# A nanobody against an Arm DNA-binding domain

The target, an Arm DNA-binding domain-containing protein from Bacteroidota: MKSNFHLLFYIRKQKNYKGSTMPIYMRITVNGKRADMSAGRDCDPTKWNSHSGRGIGTKEEIKALNNYLDSLQTKLQNAHYRA

The starting nanobody: EVQLQASGGGLVQPGGSLRLSCAASGITVEYAFMSWYRQAPGKQREVVATIYILGNTNYQDSVEGRFTISRDMAKNTVYLQMNSLKPEDTAVYFCNAETPFRGLSDYWGQGTQVTVSS

Predicted structure:
């Protein structure tokens, strides 16, 4: 395998959620070493798909969020392979 | 070796302004999450402002609208513009870099003292 870079976007759903947004985190694994850090965006947990690590739906705010997450993943992957 | 050199602190009266600088070497600020933290005596270190890899920012509620984090890619430097300073902003300010690529580690600069006295 040529790469050991793995990235997962996630949020943590809260009991008694009342329509507020929650920070999206990213979990980065490079050569078996993991780190979790903020992804720099928030999402309503009820509009989040934990399997895909992306927002659910076709509304413009969700499309913008998913474009942001795509760009972040691409930038981090590019930085990893160039290093 | 990664080095973060914070500067620009000082003594200022309430309502005044200061600009903190964090010159980085050994990392590229474009590919790191850069943050300013502060720590007042007897208190825990707290995050004040963050600029993320894609250039978006986040601020502690108490400084939003008064402080601005920015970066200059050509100088590999991060700034914190602090306006409308209040005595409660008195603290040692620290520059922090977090990168997933150098062992998923964070790096800290030496602090710079900011004192706002009335």
């Amino acid at each position: 395998m040529k790469s050991n870079f793995h990235l997962l976007f996630y949020i943590r759903k809260q009991k008694n959620y009342k329509g507020s947004t929650m920070p999206i985190y990213m979990r980065i694994t490079v050569n078996g070493k993991r780190a979790d850090m903020s992804a720099g965006r928030d999402c309503d947990p009820t509009k989040w798909n934990s399997h895909s690590g992306r927002g659910i739906g076709t509304k413009e705010e969700i499309k913008a969020l998913n474009n942001y997450l795509d760009s972040l993943q691409t930038k981090l992957q590019n930085a990893h392979y160039r290093a | 070796e990664v080095q973060l050199q914070a500067s620009g602190g000082g003594l200022v009266q309430p309502g005044g302004s200061l600009r903190l600088s964090c010159a980085a070497s050994g990392i590229t600020v474009e590919y790191a999450f850069m943050s300013w933290y502060r720590q007042a005596p007897g208190k825990q270190r707290e995050v004040v402002a963050t600029i993320y890899i894609l250039g978006n920012t986040n601020y502690q509620d108490s400084v939003e609208g008064r402080f601005t984090i920015s970066r200059d890619m050509a100088k590999n430097t991060v700034y914190l513009q602090m306006n409308s300073l209040k005595p409660e902003d008195t603290a040692v300010y620290f520059c922090n870099a977090e990168t997933p690529f150098r062992g998923l580690s964070d790096y800290w600069g030496q602090g710079t003292q900011v004192t706002v006295s009335s």

The site spans a helical stretch (Tyr68 to His80), strands bearing Phe5, Ile28 and Met37, and a loop from Ala39 to Asp42. Numbering is sequential along each chain, with no antibody scheme applied. All structures and outcomes here are computed, and none has been checked by experiment. Each variant is compared with the parent sequence, the best design up to that point.

## CDR3 and CDR1 against the strands and helix

Q: The binder's CDR3 Glu98 rests on target Met37. Should we worry that E98W harms binding?

A: Yes, binding is predicted to worsen, and no reliable complex emerges. Tryptophan may be too bulky here.

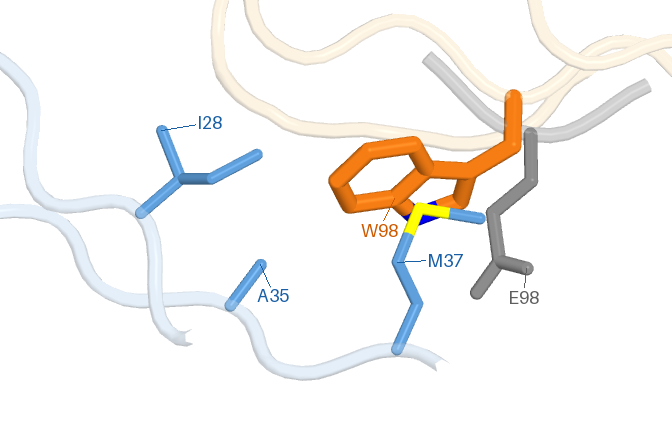
E98W near target Ile28, Ala35 and Met37, with the old side chain gray, the new one orange and target residues blue. Here and below, any dashes link polar atoms that lie close in one sampled model; some don't hold up in repeat predictions, and the text doesn't count them.

Q: CDR1 Tyr31 lies against target Lys75 and Ala79. Will the Y31E variant bind worse?

A: No, about equally in the prediction. Glu31 gives up that packing for a salt bridge to target Arg82, perhaps an even trade.

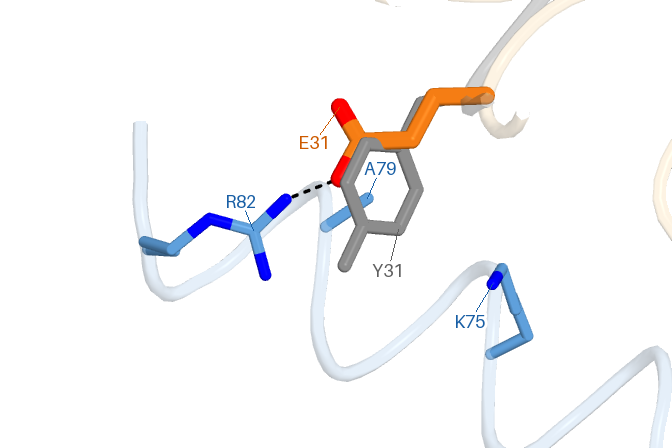
Y31E with target Lys75, Ala79 and Arg82.

Q: CDR3 Pro100 contacts target Ile28. Does P100L leave binding unchanged?

A: No, predicted binding goes down, and the nanobody's placement becomes uncertain. Leucine is also hydrophobic, but its extra reach may crowd the strand.

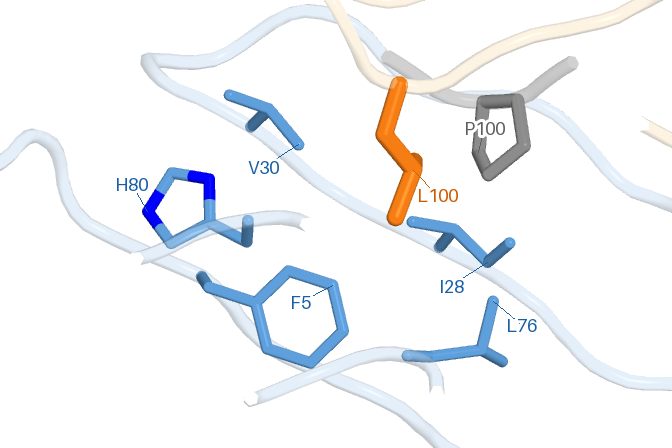
P100L amid target Phe5, Ile28, Val30, Leu76 and His80.

Q: Does the nanobody bind better with Y31F, which removes the hydroxyl from the ring touching target Lys75 and Ala79?

A: No, modelled binding is about the same. Phe31 keeps both contacts, so the hydroxyl seems dispensable. The parent sequence is still the starting one.

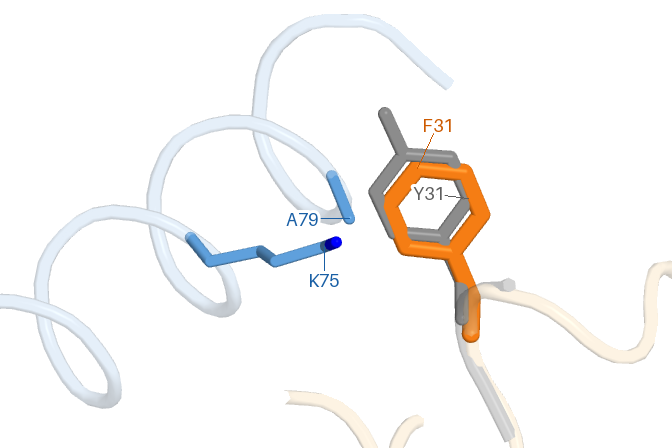
Y31F beside target Lys75 and Ala79.

## The CDR2 edge and the CDR3 loop

Q: CDR2 Asn58 has no consistent contact with the target. Does N58K weaken binding?

A: No, it is predicted to strengthen it. Lys58 forms a salt bridge with target Asp42, probably because lysine offers both the length and the opposite charge. N58K joins the parent sequence.

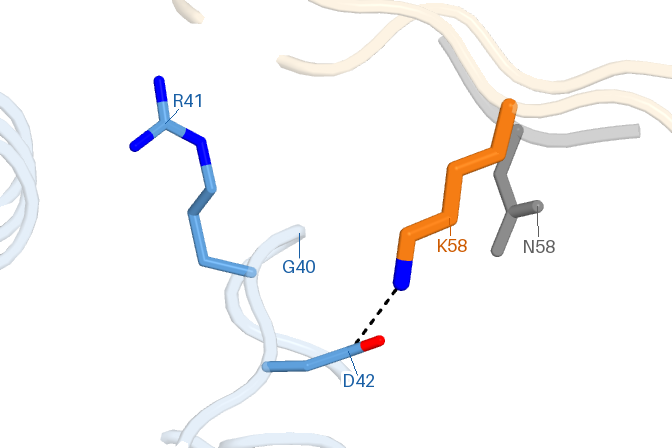
N58K near target Gly40, Arg41 and Asp42.

Q: Binder Pro100 now touches target Ile28 and Met37. Is P100A cause for concern?

A: Yes, predicted binding falls sharply, with no dependable binding arrangement. In this parent sequence, the loop may rely on the proline ring for packing or stiffness.

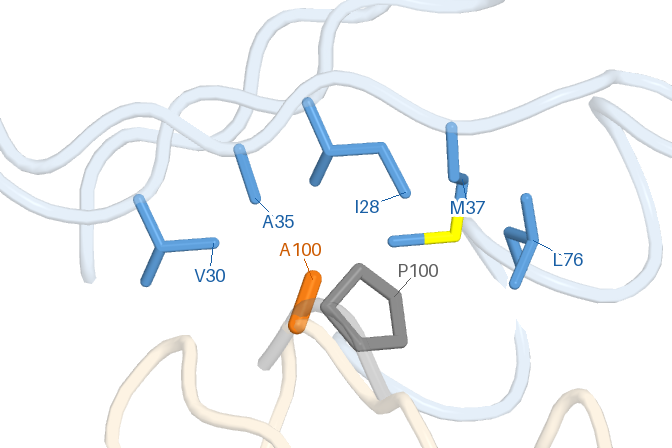
P100A with target Ile28, Val30, Ala35, Met37 and Leu76.

Q: Binder Tyr52 sits on target Gly40, Phe101 meets Leu76, Ala79 and His80, and Arg102 grazes Lys33. Will Y52F/F101L/R102G bind worse?

A: Yes, worse in the prediction. Phe52 stays on Gly40 and Glu98 settles against target Met37, but Leu101 only brushes Phe5, Leu76 and Ala79, and Gly102 makes no lasting contact. Looser CDR3 packing could be responsible, though no single mutation can be blamed.

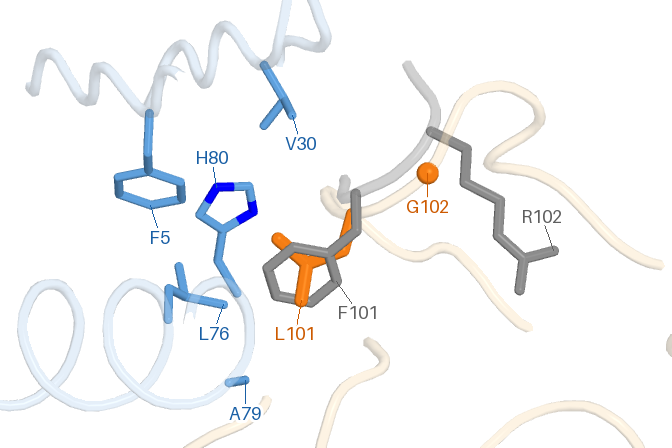
F101L and R102G near target Phe5, Val30, Leu76, Ala79 and His80.

Q: Does P100Y, replacing the proline against target Ile28 and Met37, leave binding unchanged?

A: No, computed binding drops steeply, and the complex cannot be placed with confidence. As with leucine, there is probably too little room.

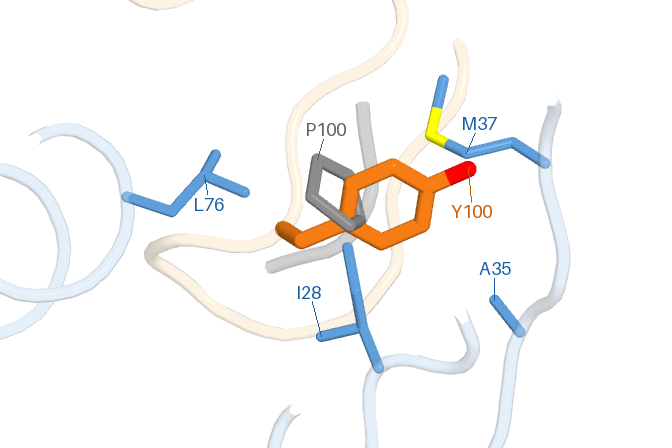
P100Y with target Ile28, Ala35, Met37 and Leu76.

Q: Binder Tyr52 touches target Gly40, Leu54 nestles among Tyr68, Ser71, Leu72 and Lys75, and Gly103 skims Lys33 and Ala35. Is binding better with Y52K/L54M/G103N?

A: No, it is predicted to be far worse, with no trustworthy docking. Two CDR2 packing residues change along with a flexible CDR3 glycine, and any of them could matter.

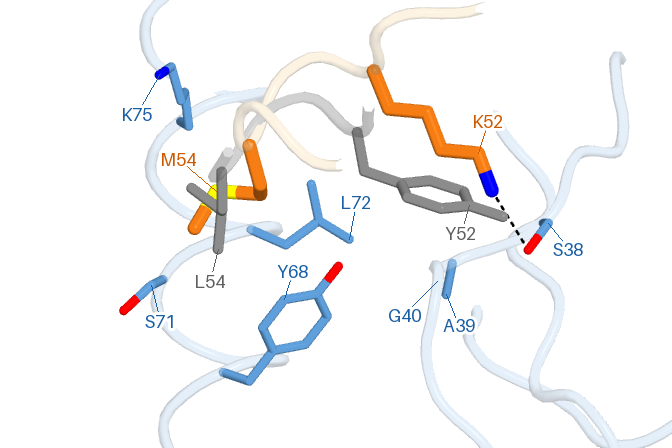
L54M and Y52K with target Ser38, Ala39, Gly40, Tyr68, Ser71, Leu72 and Lys75.

## The helix face around Lys75

Q: CDR1 Glu30 both packs against target Lys75 and forms a salt bridge with it. Does E30Y weaken binding?

A: Yes, greatly, according to the prediction, which finds no well-defined complex. Tyrosine cannot supply the negative charge, suggesting that this pairing helps anchor CDR1.

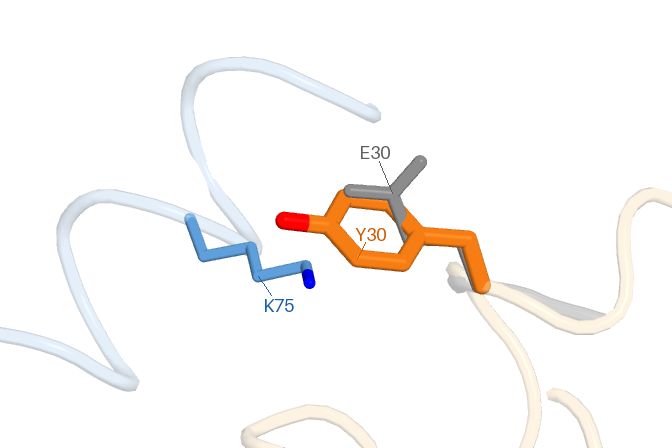
E30Y beside target Lys75.

Q: Binder Leu54 lies among target Tyr68, Ser71, Leu72 and Lys75, Glu98 lightly touches Met37, and Leu104 rests on Ala35. Should L54N/E98S/L104F worry us?

A: Yes, predicted binding is much poorer and the orientation unresolved. Polar asparagine plausibly suits Leu54's largely hydrophobic niche badly, but its effect cannot be separated from the other two mutations.

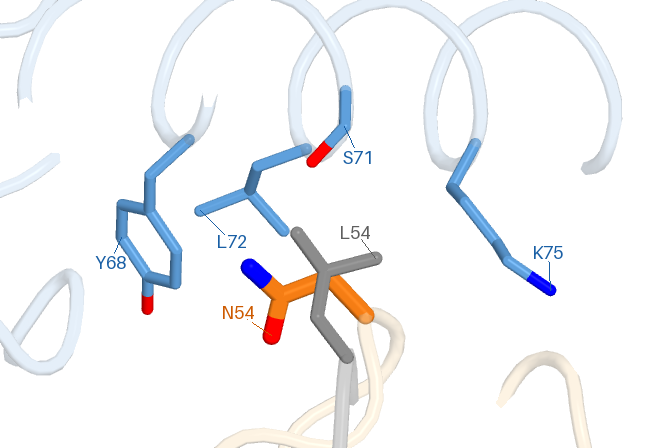
L54N among target Tyr68, Ser71, Leu72 and Lys75.

## Around Met37 and the neighbouring helix

Q: CDR1 Phe33 covers target Met26, Met37 and Ser38. Will the F33V variant bind worse?

A: No, it is predicted to bind far better. Val33 touches only Met37, so added contact is not the explanation. The ring may have hindered the surrounding loops from seating well. F33V enters the parent sequence.

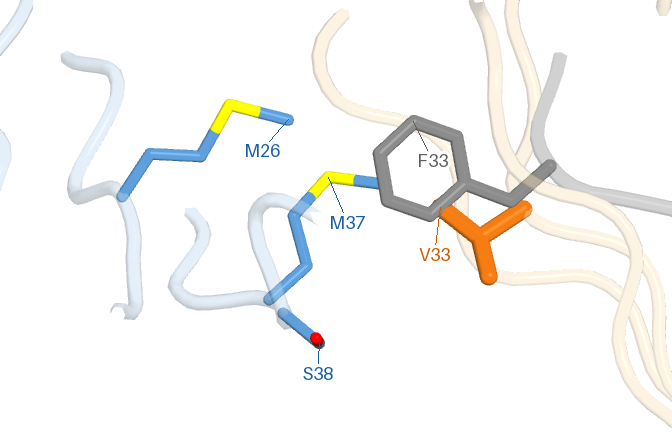
F33V with target Met26, Met37 and Ser38.

Q: Binder Pro100 meets target Ile28 and Met37, while Arg102 and Ser105 have no stable partners. Does P100A/R102G/S105G leave binding unchanged?

A: Yes, predicted binding is essentially unchanged. Ala100 retains Ile28, while binder Tyr52 picks up target Ser38 and Leu104 picks up Lys33. P100A alone was very costly earlier, so Val33 or the new glycines may make proline less necessary. The parent sequence stays as it is.

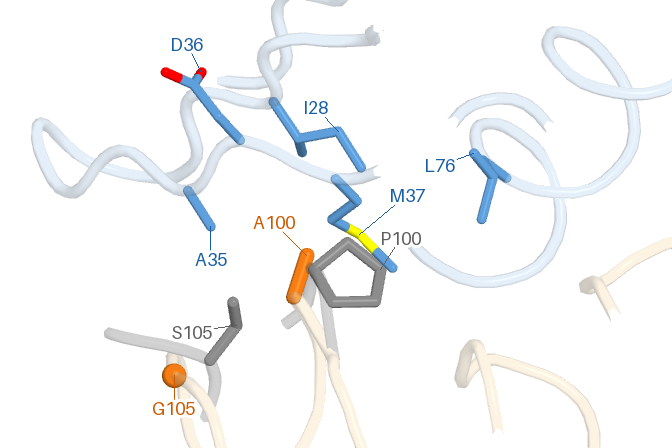
P100A and S105G near target Ile28, Ala35, Asp36, Met37 and Leu76.

Q: CDR1 Ala32 makes no regular target contact. Is binding better with A32S?

A: No, about the same in the model. Binder Glu98 gains contact with target Met37, but Ser32 finds no partner, which likely explains why its hydroxyl adds nothing.

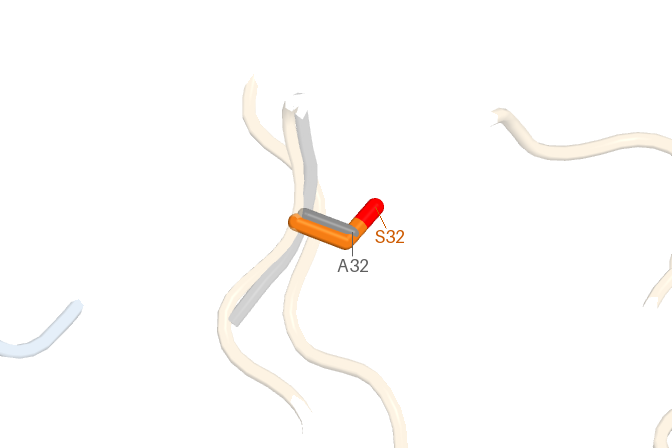
A32S, with no target residue close enough to draw.

Q: Binder Tyr31 touches target Lys75 and Ala79, Thr99 grazes Met37, and Phe101 meets Leu76, Ala79 and His80. Does Y31F/T99A/F101L weaken binding?

A: No, it is predicted to strengthen it. Phe31 and Ala99 keep their predecessors' contacts, and Leu101 adds target Phe5 to its own. Binder Glu98 packs against Met37, and Ser105 hydrogen-bonds to the backbone of target Asp36.

Y31F alone was neutral earlier, and F101L appeared in a poorer variant, so CDR3 may fit better only in this combination. All three mutations pass into the parent sequence.

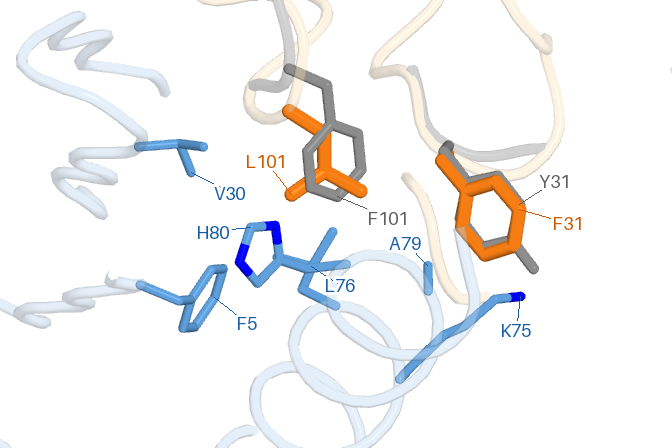
F101L and Y31F with target Phe5, Val30, Lys75, Leu76, Ala79 and His80.

## The target's loop and strands

Q: CDR2 Asn56 hydrogen-bonds to the backbone of target Gly40 and to Tyr68, against which it also packs. Is N56R a worry?

A: Yes, binding is expected to worsen. Arg56 keeps the Gly40 bond and the Tyr68 packing but loses the hydrogen bond to Tyr68. It also presses against target Arg41, where the like charges probably repel.

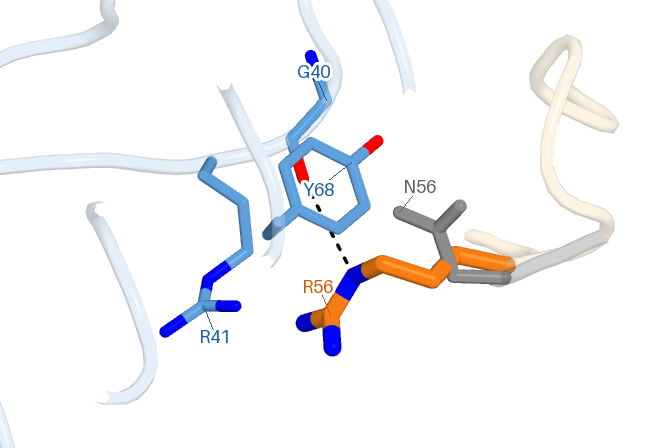
N56R with target Gly40, Arg41 and Tyr68.

Q: Binder Glu98 touches target Met37, Pro100 touches Ile28 and Met37, and Arg102 brushes Lys33. Will E98W/P100L/R102E bind worse?

A: Yes, far worse in the prediction. Trp98 contacts target Ala35 and Met37, Leu100 contacts Ile28 and Leu76, and Glu102 has no steady partner. Binder Leu104 gains Ile28 and Ala35, and framework Arg71 no longer sits close to the like-charged target Lys75.

However, binder Leu101 loses Phe5 and Leu76. The two larger side chains, each unfavorable alone in the starting nanobody, may push it off that patch.

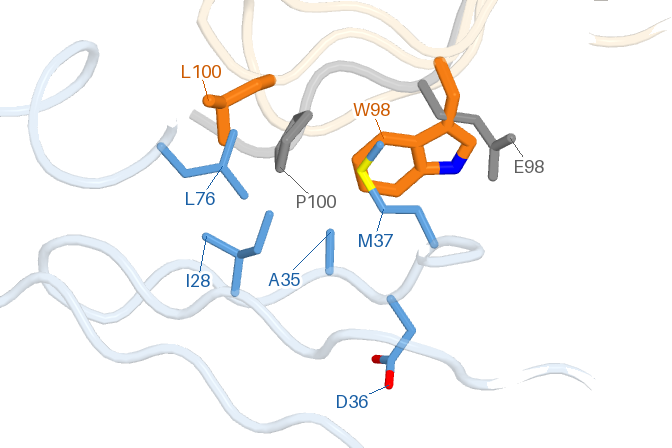
P100L and E98W with target Ile28, Ala35, Asp36, Met37 and Leu76.

## The whole interface

The best design carries Y31F/F33V/N58K/T99A/F101L and is predicted to bind far better than the starting nanobody, with a confidently modelled interface.

Its sequence: EVQLQASGGGLVQPGGSLRLSCAASGITVEFAVMSWYRQAPGKQREVVATIYILGNTKYQDSVEGRFTISRDMAKNTVYLQMNSLKPEDTAVYFCNAEAPLRGLSDYWGQGTQVTVSS

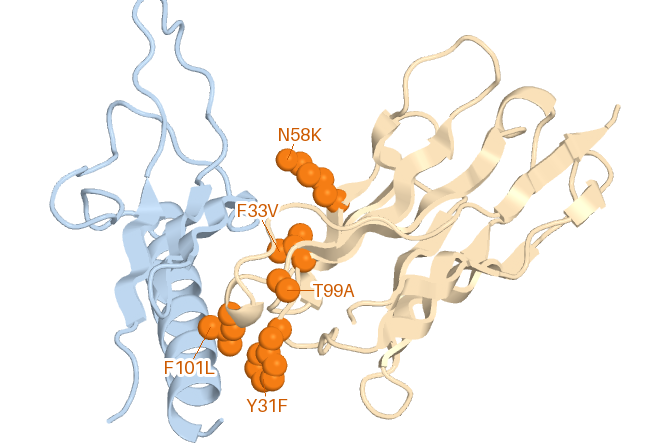
The final complex, with the target pale blue, the binder pale orange and side chains that differ from the start as orange spheres.

On the target's helical face, the predictions favor an acidic residue at binder position 30 to pair with Lys75. They also favor hydrophobic packing from Ile53 and Leu54 around target Leu72, and from Leu101 against Phe5, Leu76, Ala79 and His80, although those positions were never changed alone. Position 31 accepts tyrosine, phenylalanine or glutamate.

At the target's loop, the predictions favor neutral, hydrogen-bonding Asn56 and a lysine at binder position 58. That lysine's salt bridge to Asp42 is not among the final model's steady contacts, so its role is less certain.

Over target Ile28 and Met37, they favor compact side chains: valine at binder position 33 and proline at 100, where alanine is tolerated only in some contexts. Avoid tryptophan at 98, leucine or tyrosine at 100, tyrosine in place of Glu30, and arginine at 56 beside the target's Arg41.